The target is Protein RADIALIS-like, from rosids, possibly a single domain of it: MASSSWTDEENKAFERALAVYDKDTPDRWHNVARATGGAKTPEEVKIQYELLVKDVKNIESGQVPFPNYTTIDND

The starting binder is a nanobody, numbered sequentially like the target: QVQLQESGGGLVQAGGSLRLSCAKSGRFFNLIYMGWFRQAPGKEREFVAAITSIRGTTNYADSVKGRFTILRDKGMNTAYLQMNSLEPEDTAVYYCAAVYRSPSTRRLENFWGQGTQVTVSS

A model of the two together, with the target as the first chain:
């Protein structure tokens, strides 16, 4: 299967959709997929959400370090 | 690349309040969290506060608990730092930071803003 990359436009739409469809209704992921632009299936948007939630939970538990040092600061 | 732009810094008397804002722009990745760090002259950059996406969990450095509040919009496009009961030792450059998972490296990466000066006079 080819990689399922996400464009900036898709990421923006996905975040807006999550804010609008924020309840765990039976059609939540169909609505999120449609609002994301239609190129992602309900299954794909649900997987993306679950990956994001996993990362959030990991950082909350202290499994992911906060930024607390500077490498080289360059522009 | 994600770009972060801080605003709201300035000069304030001790006991006063300021509200910092950090706006995300440029490339659009879904963020894991946004937060604030600060650096006083001659010191290392230190953590101030962070808020996570989705769940909105907050964390604070001990030195600011009860005085500072971190907030965000629902889309993690803007984070805010409400700073109350400011003290001269809060004087620093305040940097916004954001963390995301890079689709290319598959690792957690972070971005820094350019910083905004907060000066608290006695």
């Amino acid at each position: 299967m080819a990689s399922s990359s996400w464009t900036d436009e898709e990421n923006k739409a996905f975040e807006r959709a999550l804010a609008v469809y924020d309840k765990d209704t039976p059609d939540r992921w169909h609505n999120v997929a449609r609002a994301t632009g239609g190129a992602k299936t309900p299954e794909e948007v649900k997987i993306q959400y679950e990956l994001l939630v996993k990362d959030v939970k990991n950082i909350e538990s202290g499994q992911v370090p906060f930024p607390n040092y500077t490498t080289i600061d360059n522009d | 690349q994600v770009q972060l732009q801080e605003s709201g810094g300035g000069l304030v008397q001790a006991g006063g309040s300021l509200r910092l804002s950090c706006a995300k722009s440029g490339r659009f990745f879904n963020l894991i969290y946004m937060g604030w760090f600060r650096q006083a002259p001659g010191k290392e950059r230190e953590f101030v506060a962070a808020i996570t996406s989705i769940r909105g969990t907050t964390n604070y450095a001990d030195s600011v608990k009860g005085r500072f509040t971190i907030l965000r919009d629902k889309g993690m496009n803007t984070a805010y730092l409400q700073m109350n009961s400011l003290e001269p030792e809060d004087t620093a450059v305040y940097y916004c930071a954001a963390v995301y998972r890079s689709p290319s490296t598959r690792r957690l990466e972070n971005f820094w803003g350019q910083g905004t000066q907060v000066t608290v006079s006695s």

All structures and binding effects described here are predicted by computation, and none has been measured.

## Candidate 1: F28N, P103A

Binder F28, in CDR1, lies against target D8, N11, K12 and E15, with backbone hydrogen bonds to D8 and N11. P103, in CDR3, has no lasting contact. The pair brings a predicted gain and becomes the reference, the design against which candidates are compared.

The binder resettles: N28 retains target D8, K12 and the N11 bond, while A103 grazes target W6 and N11. Binder I32 and R101 reach target L52, so improved nonpolar packing may contribute.

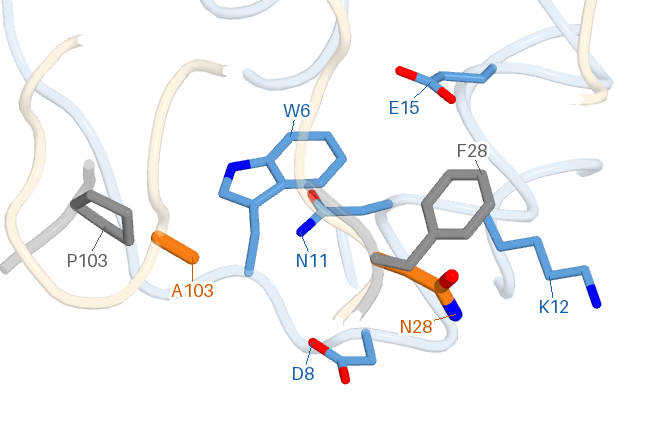
F28N and P103A near target W6, D8, N11, K12 and E15, with old side chains gray, new ones orange and target residues blue. The close-ups each come from a single predicted structure, whose polar contacts are dashed; the text goes by what most predictions agree on, which may be fewer bonds.

## Candidate 2: L108I

In CDR3, L108 rests against target D55. The isoleucine version scores below the reference.

I108 finds no stable partner, and the binder moves, parting its I32 from target L52 and its R101 from target L51. Branching nearer the backbone may fit this loop arrangement less well.

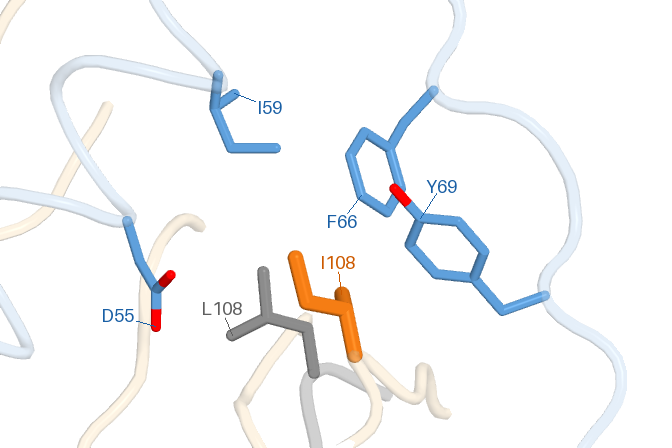
L108I with target D55, I59, F66 and Y69.

## Candidate 3: I32L, Y33T, S53D, L108F

Binder I32 touches target L52, D55, V56 and I59, and Y33 covers target I59, P65 and F66. Binder S53 skims target V56, while L108 meets target D55. The predicted loss is large.

L32 gives up target L52, T33 retains only F66, and F108 stays on D55. Binder D53 sits near target E15, so repulsion between acids is one plausible cause.

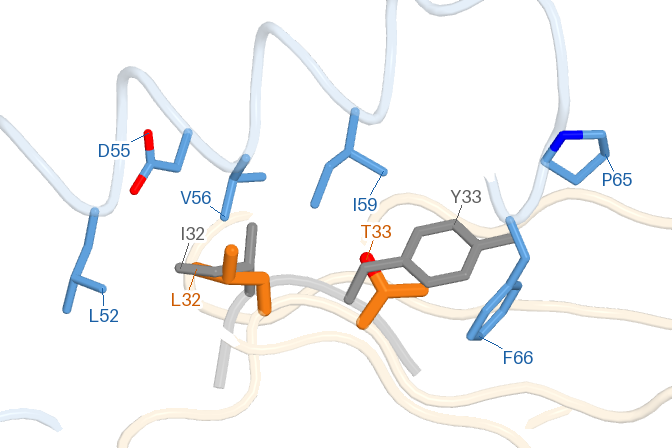
I32L and Y33T with target L52, D55, V56, I59, P65 and F66.

## Candidate 4: Y33H, I54K, A103R, R106P

Binder Y33 lies on target I59, P65 and F66, and I54, in CDR2, on target Y49, L52 and V53. Binder A103 brushes target W6 and N11, and R106 brushes target S3. This candidate scores far below the reference.

No reliable complex emerges. A charged lysine on I54's hydrophobic patch could be costly, though any of the changes might be responsible.

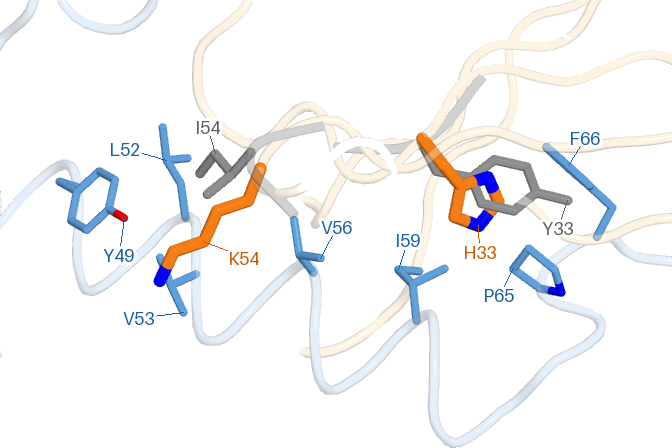
Y33H and I54K, overlaid on the reference pose, with target Y49, L52, V53, I59 and F66.

## Candidate 5: R27H, V99M, A103M, R106L

Binder R27 forms a salt bridge with target D8, and V99 contacts target F66. Binder A103 and R106 lightly touch target W6 and N11, and S3, respectively. A large predicted loss follows.

H27 still meets target D8 but without the bridge, and M99 turns to target I59. M103 stays peripheral and L106 is unengaged. Binder N28 loses target D8 and N11 as the complex rearranges, suggesting a loosened CDR1.

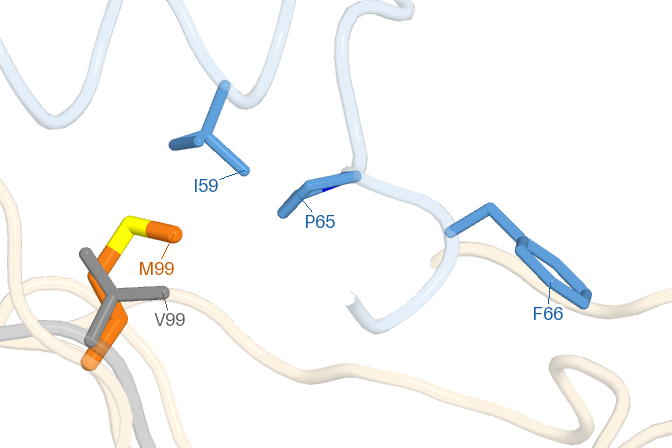
V99M with target I59, P65 and F66.

## Candidate 6: T57Y

Binder T57, in CDR2, hydrogen-bonds to target E60. With tyrosine there, the design scores far below the reference.

The ring touches target E60 without bonding, and binder T52 and R55 both leave target V56. Threonine probably holds its hydroxyl at the right distance, whereas tyrosine reaches too far and disturbs its neighbours.

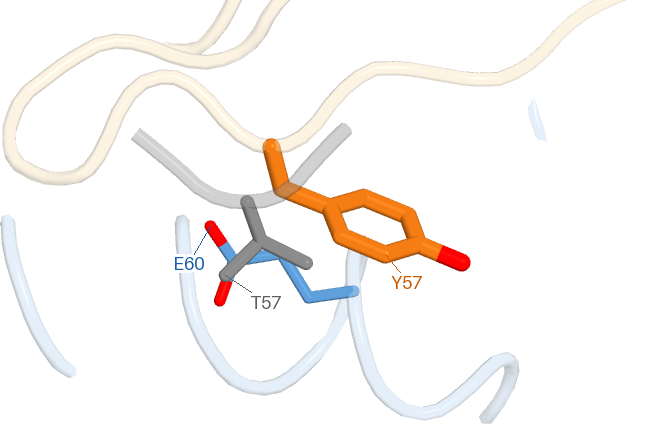
T57Y beside target E60.

## Candidate 7: N28R, N30V, R101S, L108V

Binder N28 engages target D8, N11 and K12, while N30 hydrogen-bonds to target E15 and Q48 and touches L52. Binder R101 lies along target L51 and L52 and pairs with D55, which binder L108 also touches. Together the changes give a large predicted loss.

The binder's placement becomes uncertain. Serine cannot preserve the salt bridge, nor valine the side-chain hydrogen bonds, but their separate costs are unknown.

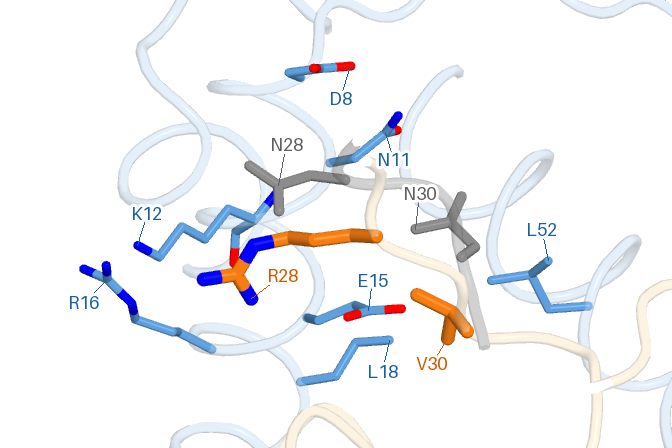
N30V and N28R, overlaid on the reference pose, with target D8, N11, K12, E15 and L52.

## Candidate 8: I54L, N110V

Binder I54 sits on target Y49, L52 and V53, and N110 on target F66. The result falls far below the reference.

No dependable binding geometry is predicted. Leucine keeps the hydrophobicity of isoleucine, so either shape matters at binder position 54 or valine is poorly tolerated at 110.

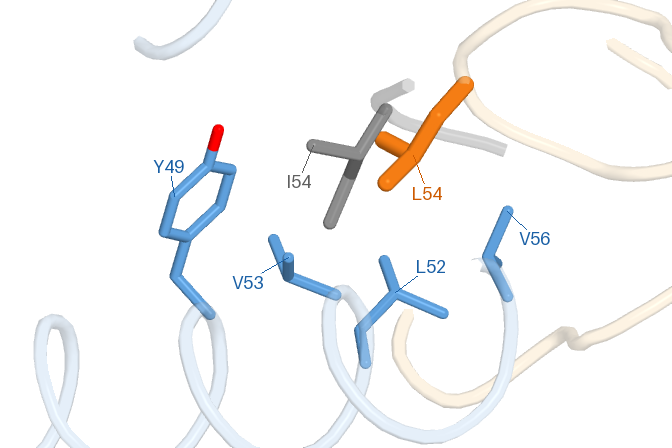
I54L with target Y49, L52, V53 and V56.

## Candidate 9: N30L, Y33L, S102R, S104N

Binder N30 bonds to target E15 and Q48 and touches L52, and Y33 covers target I59, P65 and F66. Binder S102 and S104 have no regular partners. The combination scores above the reference and replaces it.

In an adjusted pose, L30 nestles among target N11, F14, E15, Q48 and L52. L33 keeps target F66, R102 stays free, and N104 skims target S4, S5 and W6. Leucine's fit against F14 and L52 may outweigh the lost hydrogen bonds, though N30L is not tested alone.

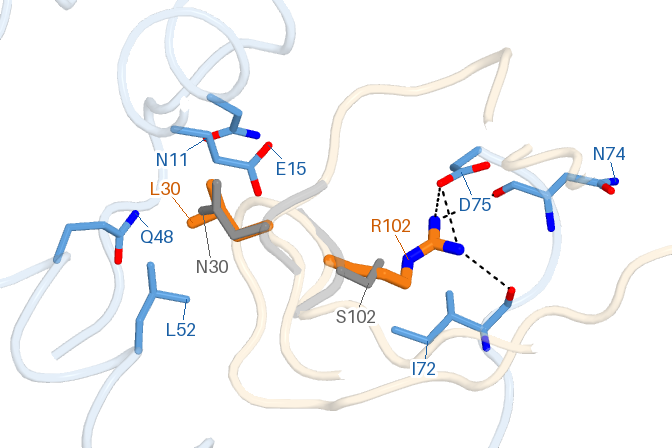
N30L and S102R with target N11, E15, Q48, L52, I72, N74 and D75.

## Candidate 10: R102S

Binder R102, which has no persistent target contact, returns to serine. The prediction is essentially unchanged, and the reference keeps arginine.

Serine is equally unengaged, suggesting that the previous gain comes from the other changes in that set.

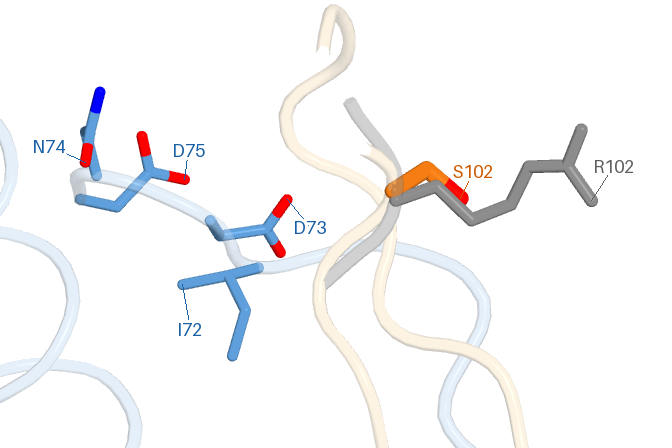
R102S with target I72, D73, N74 and D75.

## Candidate 11: A97W, L108I

Binder A97 touches target F66, and L108 now rests on target Y69. The candidate scores level with the reference and is not adopted.

W97 meets target P67 and I108 meets target N74. Binder F47 gains target F66 while binder V99 loses it, so contacts seem merely to be traded. L108I, unfavorable earlier, brings no net penalty in this company.

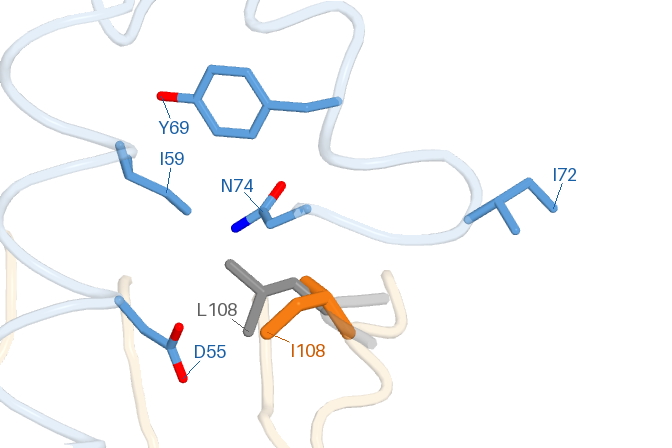
L108I with target D55, I59, Y69, I72 and N74.

## Candidate 12: R106G

Binder R106 makes only glancing contact with target L51. Removing its side chain yields a predicted gain, and the change enters the reference.

G106 has no partner itself, but binder R101 regains target L52, N104 settles on target W6, and N28 bonds to the backbone of target D8. Glycine's flexibility may let CDR3 seat its other residues better.

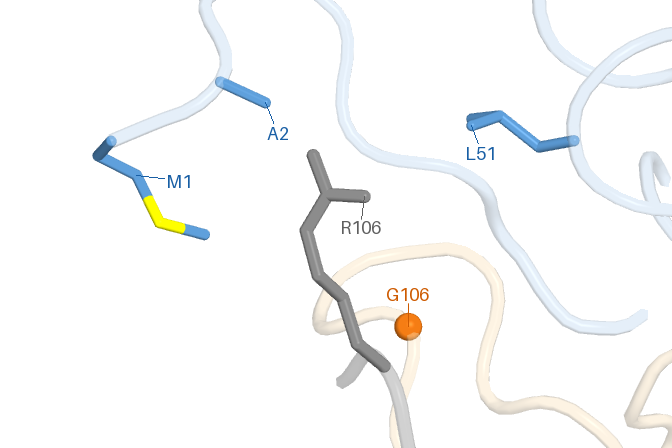
R106G with target M1, A2 and L51.

## Candidate 13: I54T, T57G

Binder I54 contacts target Y49, L52 and V53, while T57 bonds to target E60. The outcome is a large predicted loss.

T54 no longer reaches target Y49, G57 lets go of target E60, and the binder changes position. Both changes strip CDR2 of contacts, and either could explain the drop.

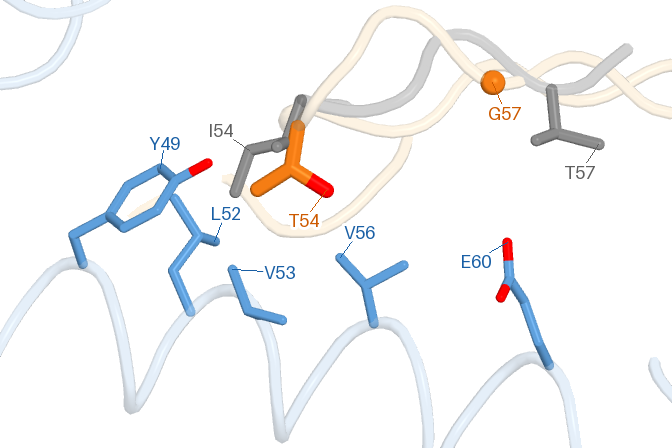
I54T and T57G with target Y49, L52, V53, V56 and E60.

## Candidate 14: R55W, A97I, A98L, L108F

Binder R55 runs past target V56 and the like-charged K57 to a salt bridge with E60. Binder A97 touches target F66, A98 grazes it, and L108 meets target D55 and Y69. This set scores far below the reference.

In the altered pose, W55 covers target V53, V56 and K57 but abandons E60. I97 and L98 are disengaged, and F108 swaps target Y69 for I59. The missing bridge and crowding at the base of CDR3 are both possible causes.

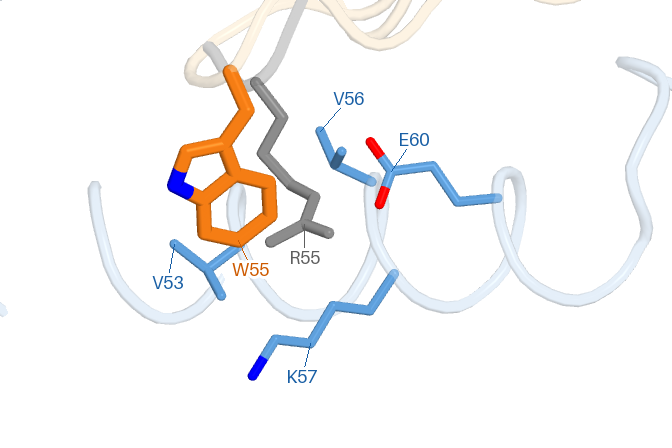
R55W with target V53, V56, K57 and E60.

## Candidate 15: R27D

Binder R27 pairs with target D8. Reversing its charge produces a large predicted loss.

D27 remains against target D8, with no other contacts changing. Attraction has apparently become repulsion, which fits the earlier loss in the set containing R27H.

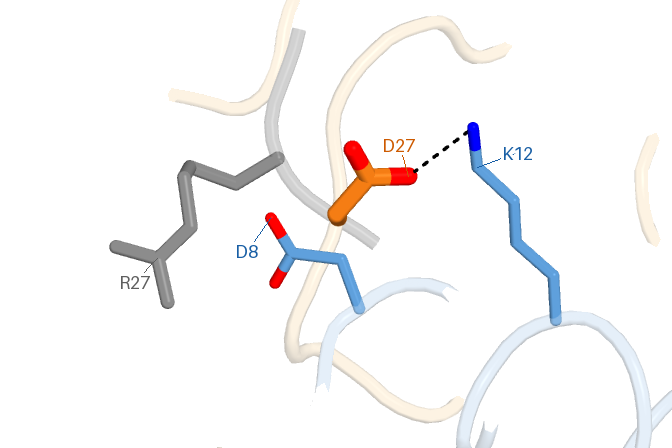
R27D with target D8 and K12.

## Candidate 16: I54K, R101N

Binder I54 occupies the target's Y49, L52 and V53 patch, and R101 spans target L51 and L52 to pair with D55. The candidate lands far below the reference.

The modelled complex is unreliable. Lysine puts charge on a nonpolar surface, and asparagine lacks arginine's reach and charge, so both are suspects.

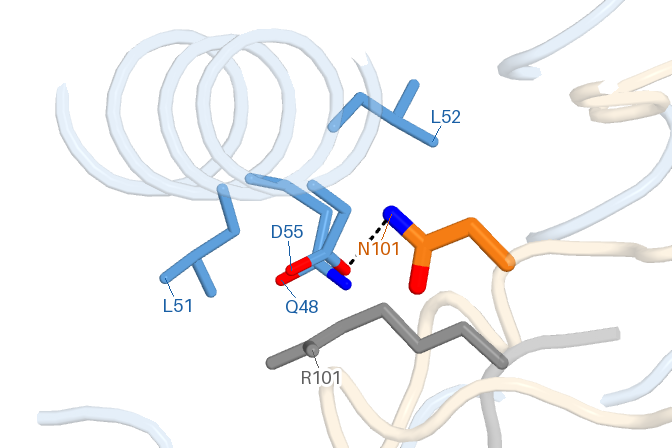
R101N with target Q48, L51, L52 and D55.

## Candidate 17: F29G

Binder F29 only brushes target N11 and E15. Glycine here causes a large predicted loss.

No well-defined complex remains, which such faint contacts do not explain. The phenylalanine may support CDR1 from within, holding its neighbours toward the target.

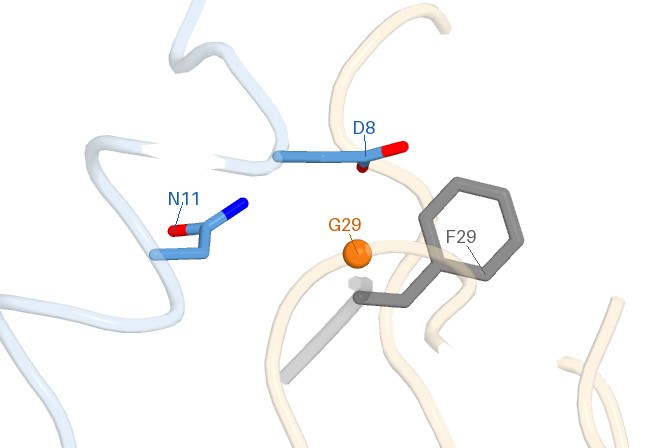
F29G with target D8 and N11.

## Candidate 18: L31H, N110S

The backbone of binder L31 bonds to target E15, and N110 bonds to the backbone of target P67. The pair scores about even with the reference, which stays.

H31 adds a side-chain bond to target E15, and S110 switches to the backbone of target Y69. Binder N77 loses its own bond to target E15, so the exchanges may cancel.

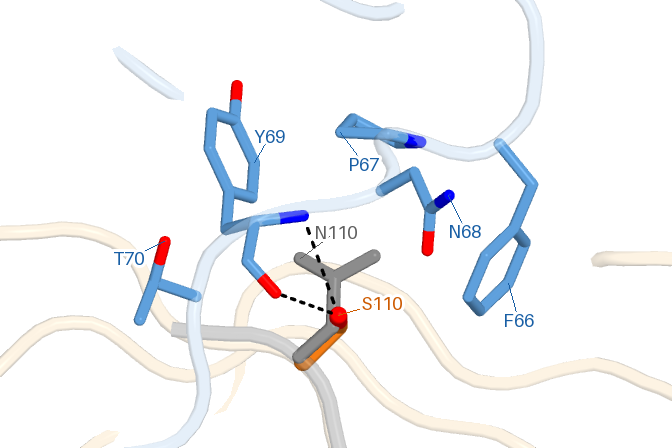
N110S with target F66, P67, N68, Y69 and T70.

## The resulting design

Candidate 12 is the best overall, carrying F28N, N30L, Y33L, S102R, P103A, S104N and R106G. It scores far above the starting nanobody, with a confidently predicted interface.

Its sequence is: QVQLQESGGGLVQAGGSLRLSCAKSGRNFLLILMGWFRQAPGKEREFVAAITSIRGTTNYADSVKGRFTILRDKGMNTAYLQMNSLEPEDTAVYYCAAVYRRANTGRLENFWGQGTQVTVSS

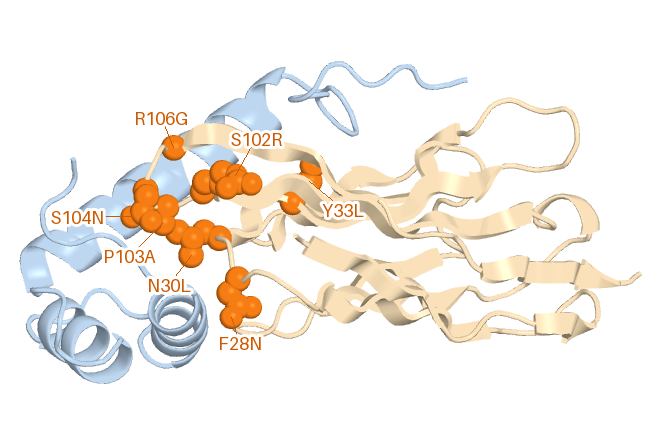
The final complex, with the target pale blue, the binder pale orange and side chains that differ from the start as orange spheres.

## What the target asks of a binder

The predictions favor complementary partners for the target's acids. Single changes support a positive charge at binder position 27, facing target D8, and a short hydrogen-bond donor at 57, facing target E60. Binder R55 and R101, bridging to target E60 and D55, also look worth keeping, although they are only changed alongside other residues.

Between these polar anchors, the models favor aliphatic side chains: binder L30 against target F14 and L52, I54 on target Y49, L52 and V53, and I32 on target V56 and I59. Binder L33, F37, A97 and V99 gather around target F66. Loop shape appears to matter too, with phenylalanine preferred at binder position 29 and glycine at 106, while 102 accepts arginine or serine.

The predictions argue against an acid facing target D8, a bulky ring at binder position 57 and hollowing out binder F29. Less certainly, they disfavor an acid near target E15 and any of the tested replacements for binder I54.